Q: The target is large ribosomal subunit protein uL24 from Candidatus Paceibacterota: MKLQVGDKVLVTTGKDHGKRGEVIRVLPEKNAVIVKDMNMYSRHIKPYGGQAGDIKRQERPLGMGKVAIINDKGQPDRVGYKLNKDGSKTRIYRKTGAVISSKTKKEMKSTKKESKK

The starting antibody Fv is: VH: QVQLVQSGAEVKKPGSSVKVSCKASGGDFLDFDISWVRQAPGQGLEWMGWIDPLHRQANYAQKFQGRVIITADESSNTAYMELNSLKSEDTAVYYCAKVGERNPDDDYYNNHDPFEIWGQGTMVTVSS VL: DIVLTQTPLSLPVSLGDQASISCRSSQSLLDSKGNTYLHWYLQKPGQSPKLLIYKVSNRASGVPDRFSGSGSGTDFTLKISRVEAEDLGVYFCSQDLISSPTTFGAGTKLELK

Here is the predicted structure of the unmutated complex.
């Protein structure tokens, strides 16, 4: 999957059009992602094992064509790849060339700049 | 149209475990819940629990809490029900059933809809 | 848990008879939005249950109009206007109220006299 958990995305269609969020789950078989607080639906949960019933709002999948990654400049972008010397691929933002990091806020403070050469 | 096909009959000894499979076809496995219901010979129907494969959430009836594990494998479109520490009173036909539909009129995804589609059933016999 | 009491447990009929099966709930099955989560299933010999009526009175797809459901609150009835051979089997009522685990009645066996 091009998108990974932790990626920031813009919702480009549907009821959350124009909103931004973080990918919290990737669904390869559906070619879709779950984005935190986006595409929310209400769901009834029956009581079980000492827990009362509840009504929860939970995210439902957004297809890959309904989201766009947000790059290091805060702009909608696309996923590209840079071939590493060992044959592995590193994800990059196509417009800026920067490496895509899906790290937490704590980890993201240790940012690396991609050389524009 | 969804179809549910279950694994074959099993004969088990007391104290062992059984794992029944329920393979879904003809629909998107992540769009509905799977419930498990059993029927002892000559008896009525007993709800055991359900799973939401999309949100990886399973709930169990109090009677089975601690003995039942319900799981789902997205890649194979298959739900599983595992019942541990088997006793003779666990002899029954075990059914899986499709539960839950998207609700287009009020943004609900309901899990209190009827059991519209049932698997063919799996006979589990527990005898010494 | 909500107890569903079906009567009768056995209902012998002749083909062409009208049949009536009762289901009584230990508490109301009406939710705050006005829905009543009482369903009926038919289990023919050697088969899995099949949905017949949902939410008291709605026939499932393919169910003939000789089947009708009625009732409210705690008292519900399934009627068959003219019994046919394909209608023989065990009828279960079921409740699916959000605040309660799903439960079933003990069943009513519809059989030839």
């Amino acid at each position: 999957m091009k998108l990974q958990v932790g990626d920031k995305v813009l919702v480009t269609t549907g009821k959350d059009h124009g909103k931004r969020g973080e990918v919290i789950r990737v669904l390869p078989e559906k070619n879709a992602v779950i984005v935190k607080d986006m595409n929310m639906y209400s769901r009834h949960i029956k009581p079980y094992g000492g827990q009362a019933g509840d009504i929860k709002r939970q995210e439902r999948p957004l297809g890959m064509g309904k989201v766009a990654i947000i790059n290091d400049k805060g702009q909608p972008d696309r996923v590209g790849y840079k071939l590493n010397k060992d044959g592995s691929k590193t994800r990059i933002y196509r417009k800026t060339g920067a490496v895509i990091s899906s790290k937490t806020k704590k980890e993201m403070k240790s940012t690396k700049k991609e050389s524009k050469k | 149209q969804v179809q549910l096909v279950q694994s074959g009959a099993e004969v088990k000894k007391p104290g062992s475990s059984v794992k029944v499979s329920c393979k879904a076809s003809g629909g998107d496995f992540l769009d509905f819940d799977i419930s498990w219901v059993r029927q002892a010979p000559g008896q009525g129907l007993e709800w055991m629990g359900w799973i939401d494969p999309l949100h990886r959430q399973a709930n169990y009836a109090q009677k089975f809490q601690g003995r039942v594990i319900i799981t789902a494998d997205e890649s194979s479109n298959t739900a599983y029900m595992e019942l541990n520490s088997l006793k003779s009173e666990d002899t029954a036909v075990y059914y899986c059933a499709k539960v839950g539909e998207r609700n287009p009129d009020d943004d609900y995804y309901n899990n209190h809809d009827p059991f519209e589609i049932w698997g063919q059933g799996t006979m589990v016999t527990v005898s010494s | 848990d909500i107890v569903l009491t079906q009567t009768p447990l056995s209902l012998p009929v002749s083909l062409g008879d009208q049949a009536s099966i009762s289901c009584r709930s230990s508490q109301s099955l009406l939710d705050s939005k006005g829905n009543t989560y009482l369903h009926w299933y038919l289990q023919k010999p050697g088969q899995s249950p099949k949905l017949l009526i949902y939410k008291v009175s709605n026939r499932a797809s393919g169910v003939p109009d000789r089947f009708s459901g009625s009732g409210s609150g705690t008292d519900f009835t399934l009627k068959i206007s003219r019994v046919e051979a394909e209608d023989l089997g065990v009828y279960f009522c079921s409740q699916d109220l959000i605040s309660s685990p799903t439960t079933f009645g003990a069943g009513t066996k519809l059989e030839l006299k």

How does it sit?

A: The heavy chain (HC) meets the target's basic surface with acidic residues: HC D28 and D31 pair with K30, D33 and D52 with R43. CDR-H3 runs along target S42 to H44, while the light chain (LC) reaches K46. Numbering is sequential along each chain. All structures and binding effects here come from computer prediction, not measurement.

Q: HC D52 forms a salt bridge with target R43, HC R56 sits near the like-charged R25, and LC I98 rests against H44. What is the predicted verdict on HC D52Y/R56V with LC I98V: tighter, looser or the same?

A: Looser. The complex cannot be placed reliably, and the three substitutions cannot be judged separately.

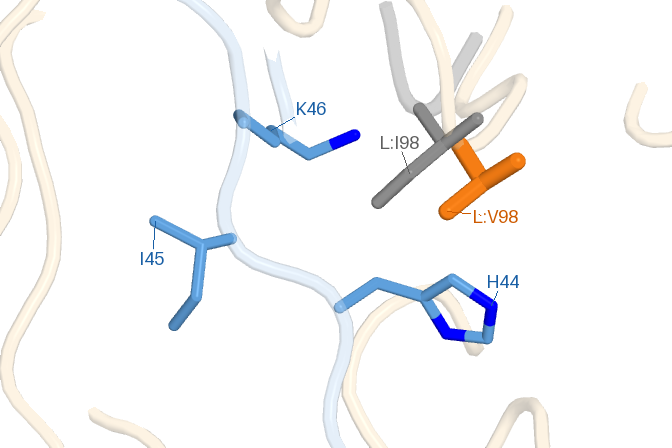
LC I98V near target H44, I45 and K46, with the old side chain gray, the new one orange and target residues blue. Dashes in these pictures mark polar contacts in a single prediction; the text counts only contacts that most of the models share.

Q: HC D28 pairs with target K30, HC Q57 grazes I45, K56 and Q58, and HC Y108 lies against S42 and H44. Is predicted binding enhanced by D28Y/Q57D/Y108T?

A: No, diminished, with no dependable geometry. Giving up a charge pair and an aromatic contact together may be the cost.

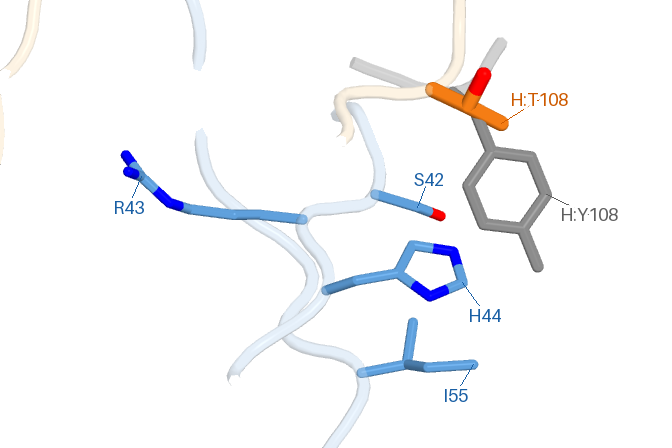
HC Y108T with target S42, R43, H44 and I55.

Q: HC N110 only brushes target H44. Is N110G expected to bind worse?

A: Yes, worse, and its placement is uncertain. So faint a contact hardly explains that; glycine may make CDR-H3 too flexible.

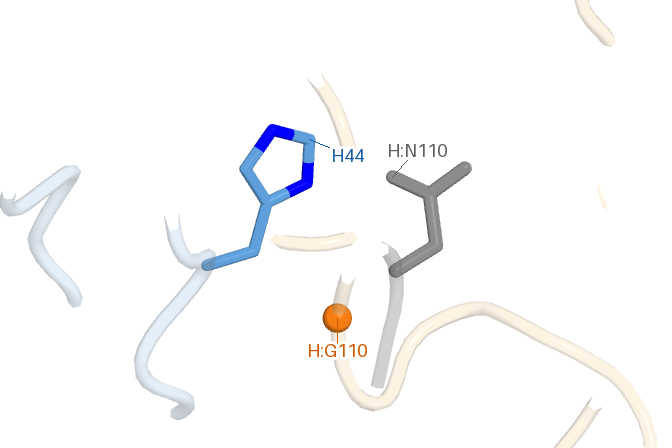
HC N110G beside target H44.

Q: HC R102 has no lasting target contact, while HC Y108 and N110 lie by target H44. How does the prediction call R102E/Y108S/N110S?

A: Looser, again without a trustworthy arrangement. Shrinking side chains along the loop could remove support, but no single cause stands out.

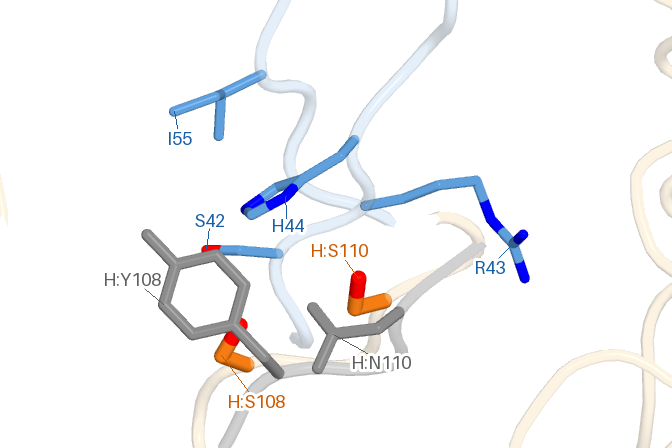
HC Y108S/N110S with target S42, R43, H44 and I55.

Q: HC N59 touches target Y48. HC D107 and Y109 both bond backbone to backbone with S42; D107 also pairs with R57, and Y109 leans on R43 and R60. Does N59Y/D107N/Y109I enhance modelled binding?

A: Yes, and it becomes the parent sequence. HC Y59 covers target I45 and Y48 and hydrogen-bonds to K56, while neighboring HC Y60 gains a backbone bond to G49. HC N107 still bonds to the S42 backbone, and I109 fits against S42 and R43. The broader CDR-H2 contact may outweigh the lost salt bridge and HC Y108's receding contacts, though the credit is shared.

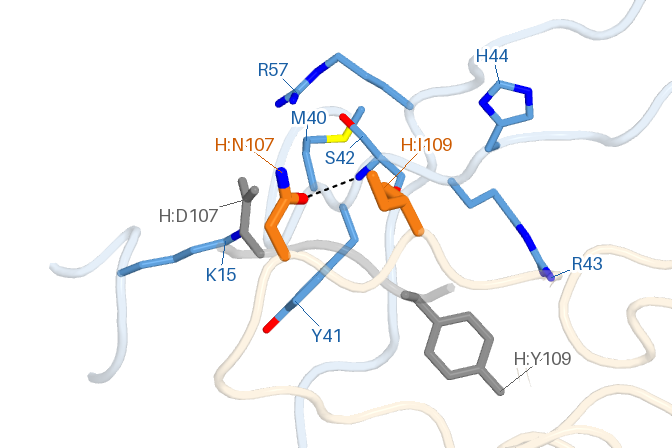
HC D107N/Y109I with target Y41, S42, R43, H44 and R57.

Q: In this parent sequence, HC L30 skims target L27, K30 and R60. Is L30I predicted to bind worse?

A: No, about equally, so leucine stays. Isoleucine settles against target K30, and HC Y108 returns to S42 and H44. The similarly sized hydrophobic residues seem interchangeable here.

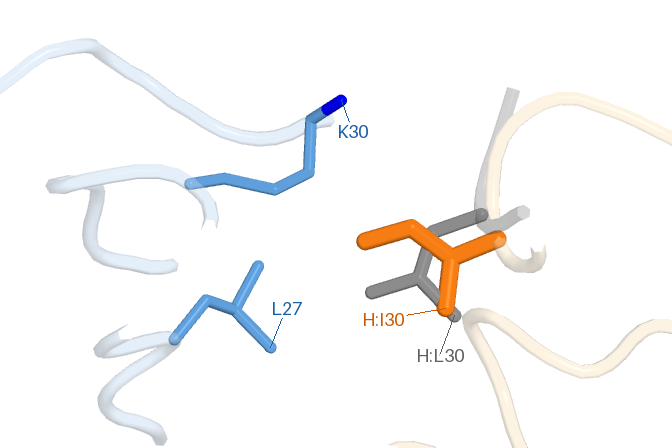
HC L30I with target L27 and K30.

Q: HC R102 now lies against target R60, close to both its positive charge and that of R43. HC Y108 grazes S42, and LC I98 contacts H44. Is HC R102F/Y108E with LC I98G computed to be tighter, looser or the same?

A: Tighter, making it the new parent sequence. HC F102 rests on target Y41 and R60, HC E108 hydrogen-bonds to H44, and LC G98 only skirts K46 and P47. Replacing a repelled cation with a ring that can lie against arginine plausibly helps, but is not tested alone.

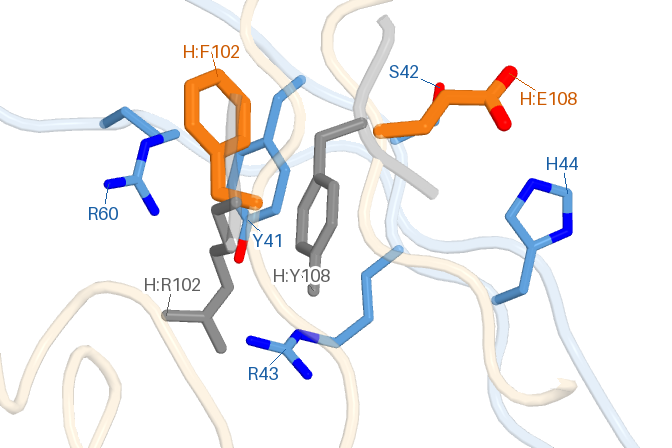
HC R102F/Y108E with target Y41, S42, R43, H44 and R60.

Q: HC D31 pairs with target R60, HC L54 touches P61 and bonds through its backbone to R25, and HC E108 holds H44. Should D31T/L54F/E108Q enhance binding?

A: No, predicted binding is greatly diminished, and no reliable complex emerges. Two negative charges disappear opposite a basic surface, and phenylalanine may crowd the site by target P61.

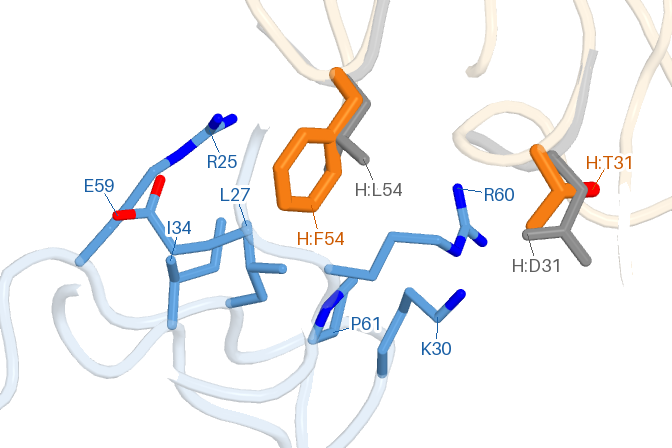
HC D31T/L54F laid onto the parent sequence's pose, with target R25, K30, R60 and P61.

Q: HC F102 sits against target Y41 and R60. Is F102H likely to bind worse?

A: No, about equally in the prediction, and F102 is retained. Histidine hydrogen-bonds to target R43, while HC D31 loses its salt bridge to R60. Gains and losses may cancel.

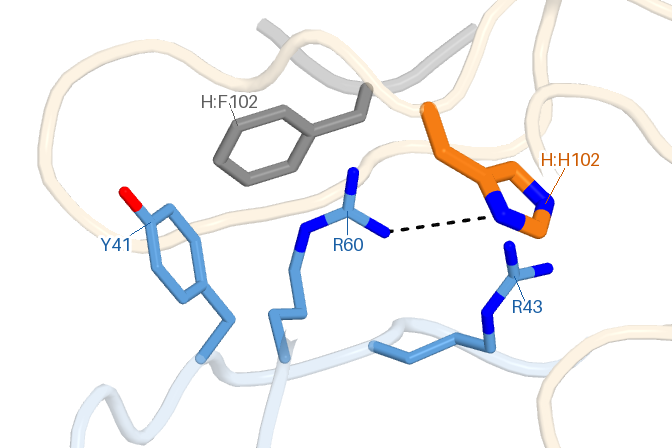
HC F102H with target Y41, R43 and R60.

Q: LC S100 makes only glancing contact with target K46 and P47. What is the computed verdict on S100N?

A: Looser. Asparagine is just as marginal, and HC N111 even gains a bond to the target H44 backbone, so the contacts leave the decline unexplained.

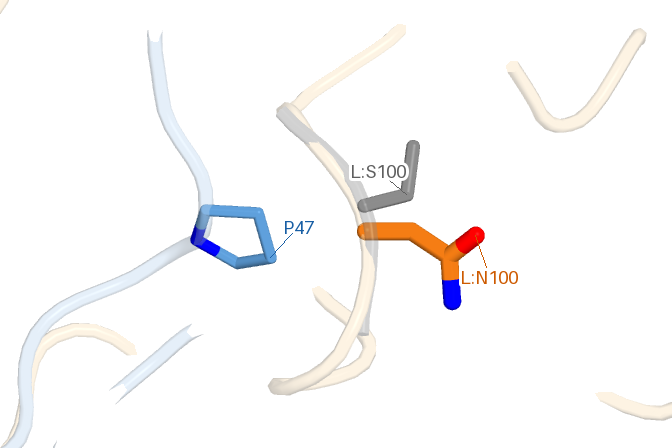
LC S100N beside target P47.

Q: HC D52 lies against target R43 and forms a salt bridge with it. Is predicted binding enhanced by D52Q?

A: No, essentially unaltered, so D52 stays. Glutamine still touches target R43; HC H55 gains a hydrogen bond to Q58, while HC I109 leaves R43. This charge appears dispensable, perhaps because HC D33 also pairs with R43.

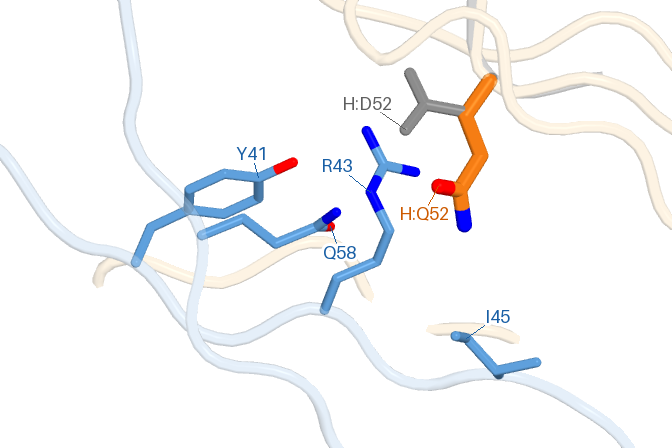
HC D52Q with target Y41, R43, I45 and Q58.

Q: Besides HC D33 pairing with target R43, HC F102 contacts Y41 and R60, and HC N107 touches Y41 and bonds to the S42 backbone. Is D33W/F102G/N107Y expected to bind worse?

A: Yes, far worse, with no credible placement. Swapping an acid for bulky tryptophan while removing the ring at HC 102 may dismantle the grip around target R43, though N107Y could contribute too.

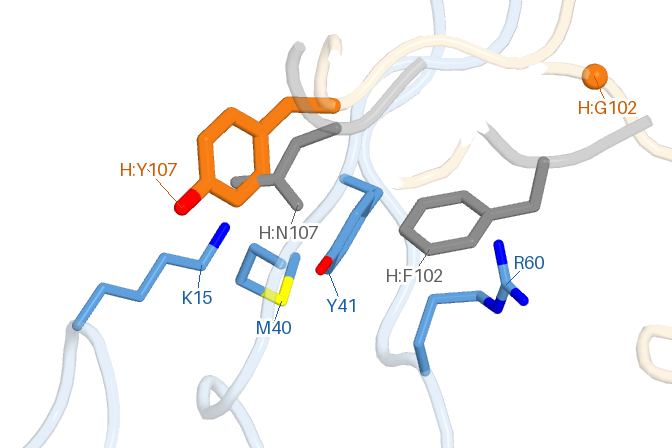
HC F102G/N107Y with target K15, M40, Y41 and R60.

Q: HC N103 has no persistent contact with the target. Does N103Q come out tighter, looser or the same?

A: Tighter by prediction, and it becomes the parent sequence. Glutamine itself merely brushes target Y41. However, new hydrogen bonds link the HC P104 backbone to Y41, the HC L30 backbone to R60, and HC N111 to the H44 backbone. The benefit is probably indirect, through how the loops settle.

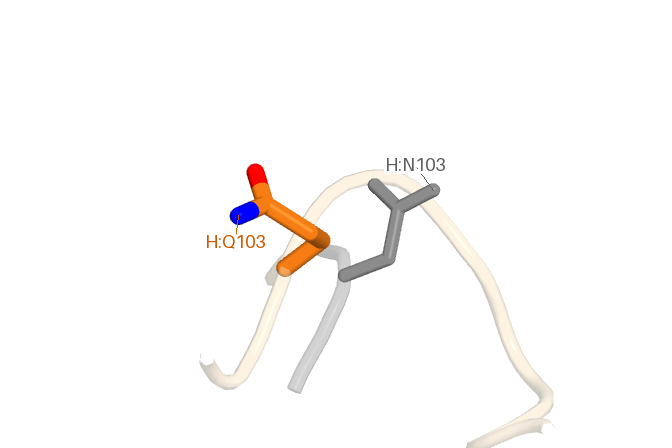
HC N103Q, with no target residue close enough to be drawn.

Q: HC F102 covers target Y41 and R60, HC N110 now makes no regular contact, and LC T102 hydrogen-bonds to K46. Does HC F102E/N110Y with LC T102S enhance computed binding?

A: No, it is sharply diminished. HC Y110 reaches target H44 and LC S102 keeps the K46 bond, but HC E102 finds no stable partner. Although HC E101 gains salt bridges to R43 and R60, HC L30 and D31 lose their bonds to R60, and HC W50 leaves R43. Losing the ring may unsettle this area, suggesting that extra charge pairs cannot replace a close fit.

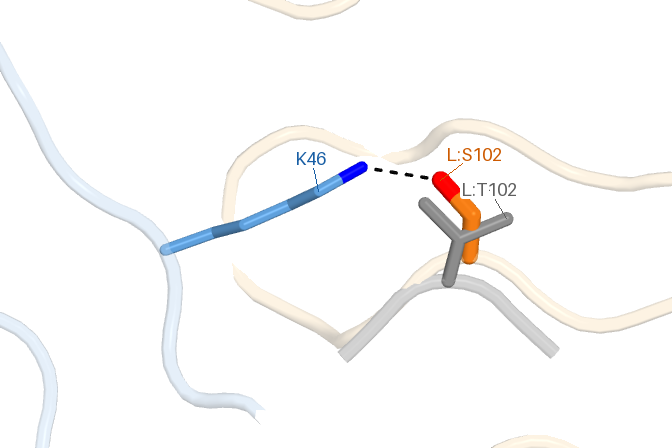
LC T102S beside target K46.

Q: LC G98 lightly touches target K46 and P47. Is G98P predicted to bind worse?

A: Yes, worse. Proline stays equally peripheral. Some contacts appear elsewhere, but HC I109 loses its backbone bond to target H44, and HC N111 no longer lies against that residue. A stiffer CDR-L3 may disturb neighboring CDR-H3.

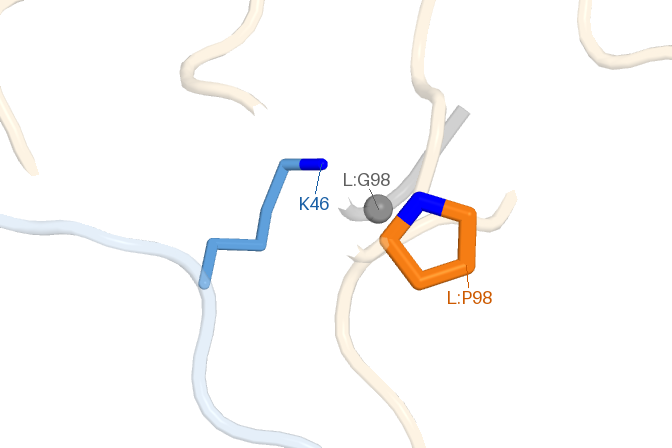
LC G98P beside target K46.

Q: Which design is best overall?

A: The one carrying HC N59Y/R102F/N103Q/D107N/Y108E/Y109I and LC I98G. It is predicted to bind far better than the start, with a confidently modelled interface.

Its sequence is: VH: QVQLVQSGAEVKKPGSSVKVSCKASGGDFLDFDISWVRQAPGQGLEWMGWIDPLHRQAYYAQKFQGRVIITADESSNTAYMELNSLKSEDTAVYYCAKVGEFQPDDNEINNHDPFEIWGQGTMVTVSS VL: DIVLTQTPLSLPVSLGDQASISCRSSQSLLDSKGNTYLHWYLQKPGQSPKLLIYKVSNRASGVPDRFSGSGSGTDFTLKISRVEAEDLGVYFCSQDLGSSPTTFGAGTKLELK

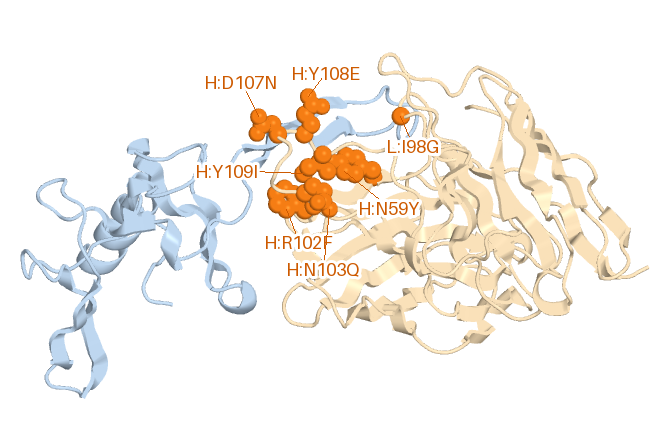
The whole final complex, target pale blue and binder pale orange, with side chains that differ from the start as orange spheres.

Q: What does this target want from a binder?

A: The predictions favor acidic residues facing its basic ones: HC D28 and D31 at target K30 and R60, HC D33 at R43, HC E74 at R25, and LC D96 at K46. HC 52, however, tolerates neutral glutamine.

They also favor rings over exposed side chains: HC W50 on target R43 and I45, HC Y59 on I45 and Y48, and phenylalanine or histidine at HC 102 near Y41, R43 and R60. CDR-H3 should follow the target's S42 to H44 backbone, with HC N107 and I109 bonding to it, E108 engaging H44, and glutamine at 103. Several of these preferences rest on combined substitutions.

The predictions disfavor glycine at HC 110, proline at LC 98, asparagine at LC 100, and combinations that strip away several acids or replace the ring at HC 102 with glycine or glutamate.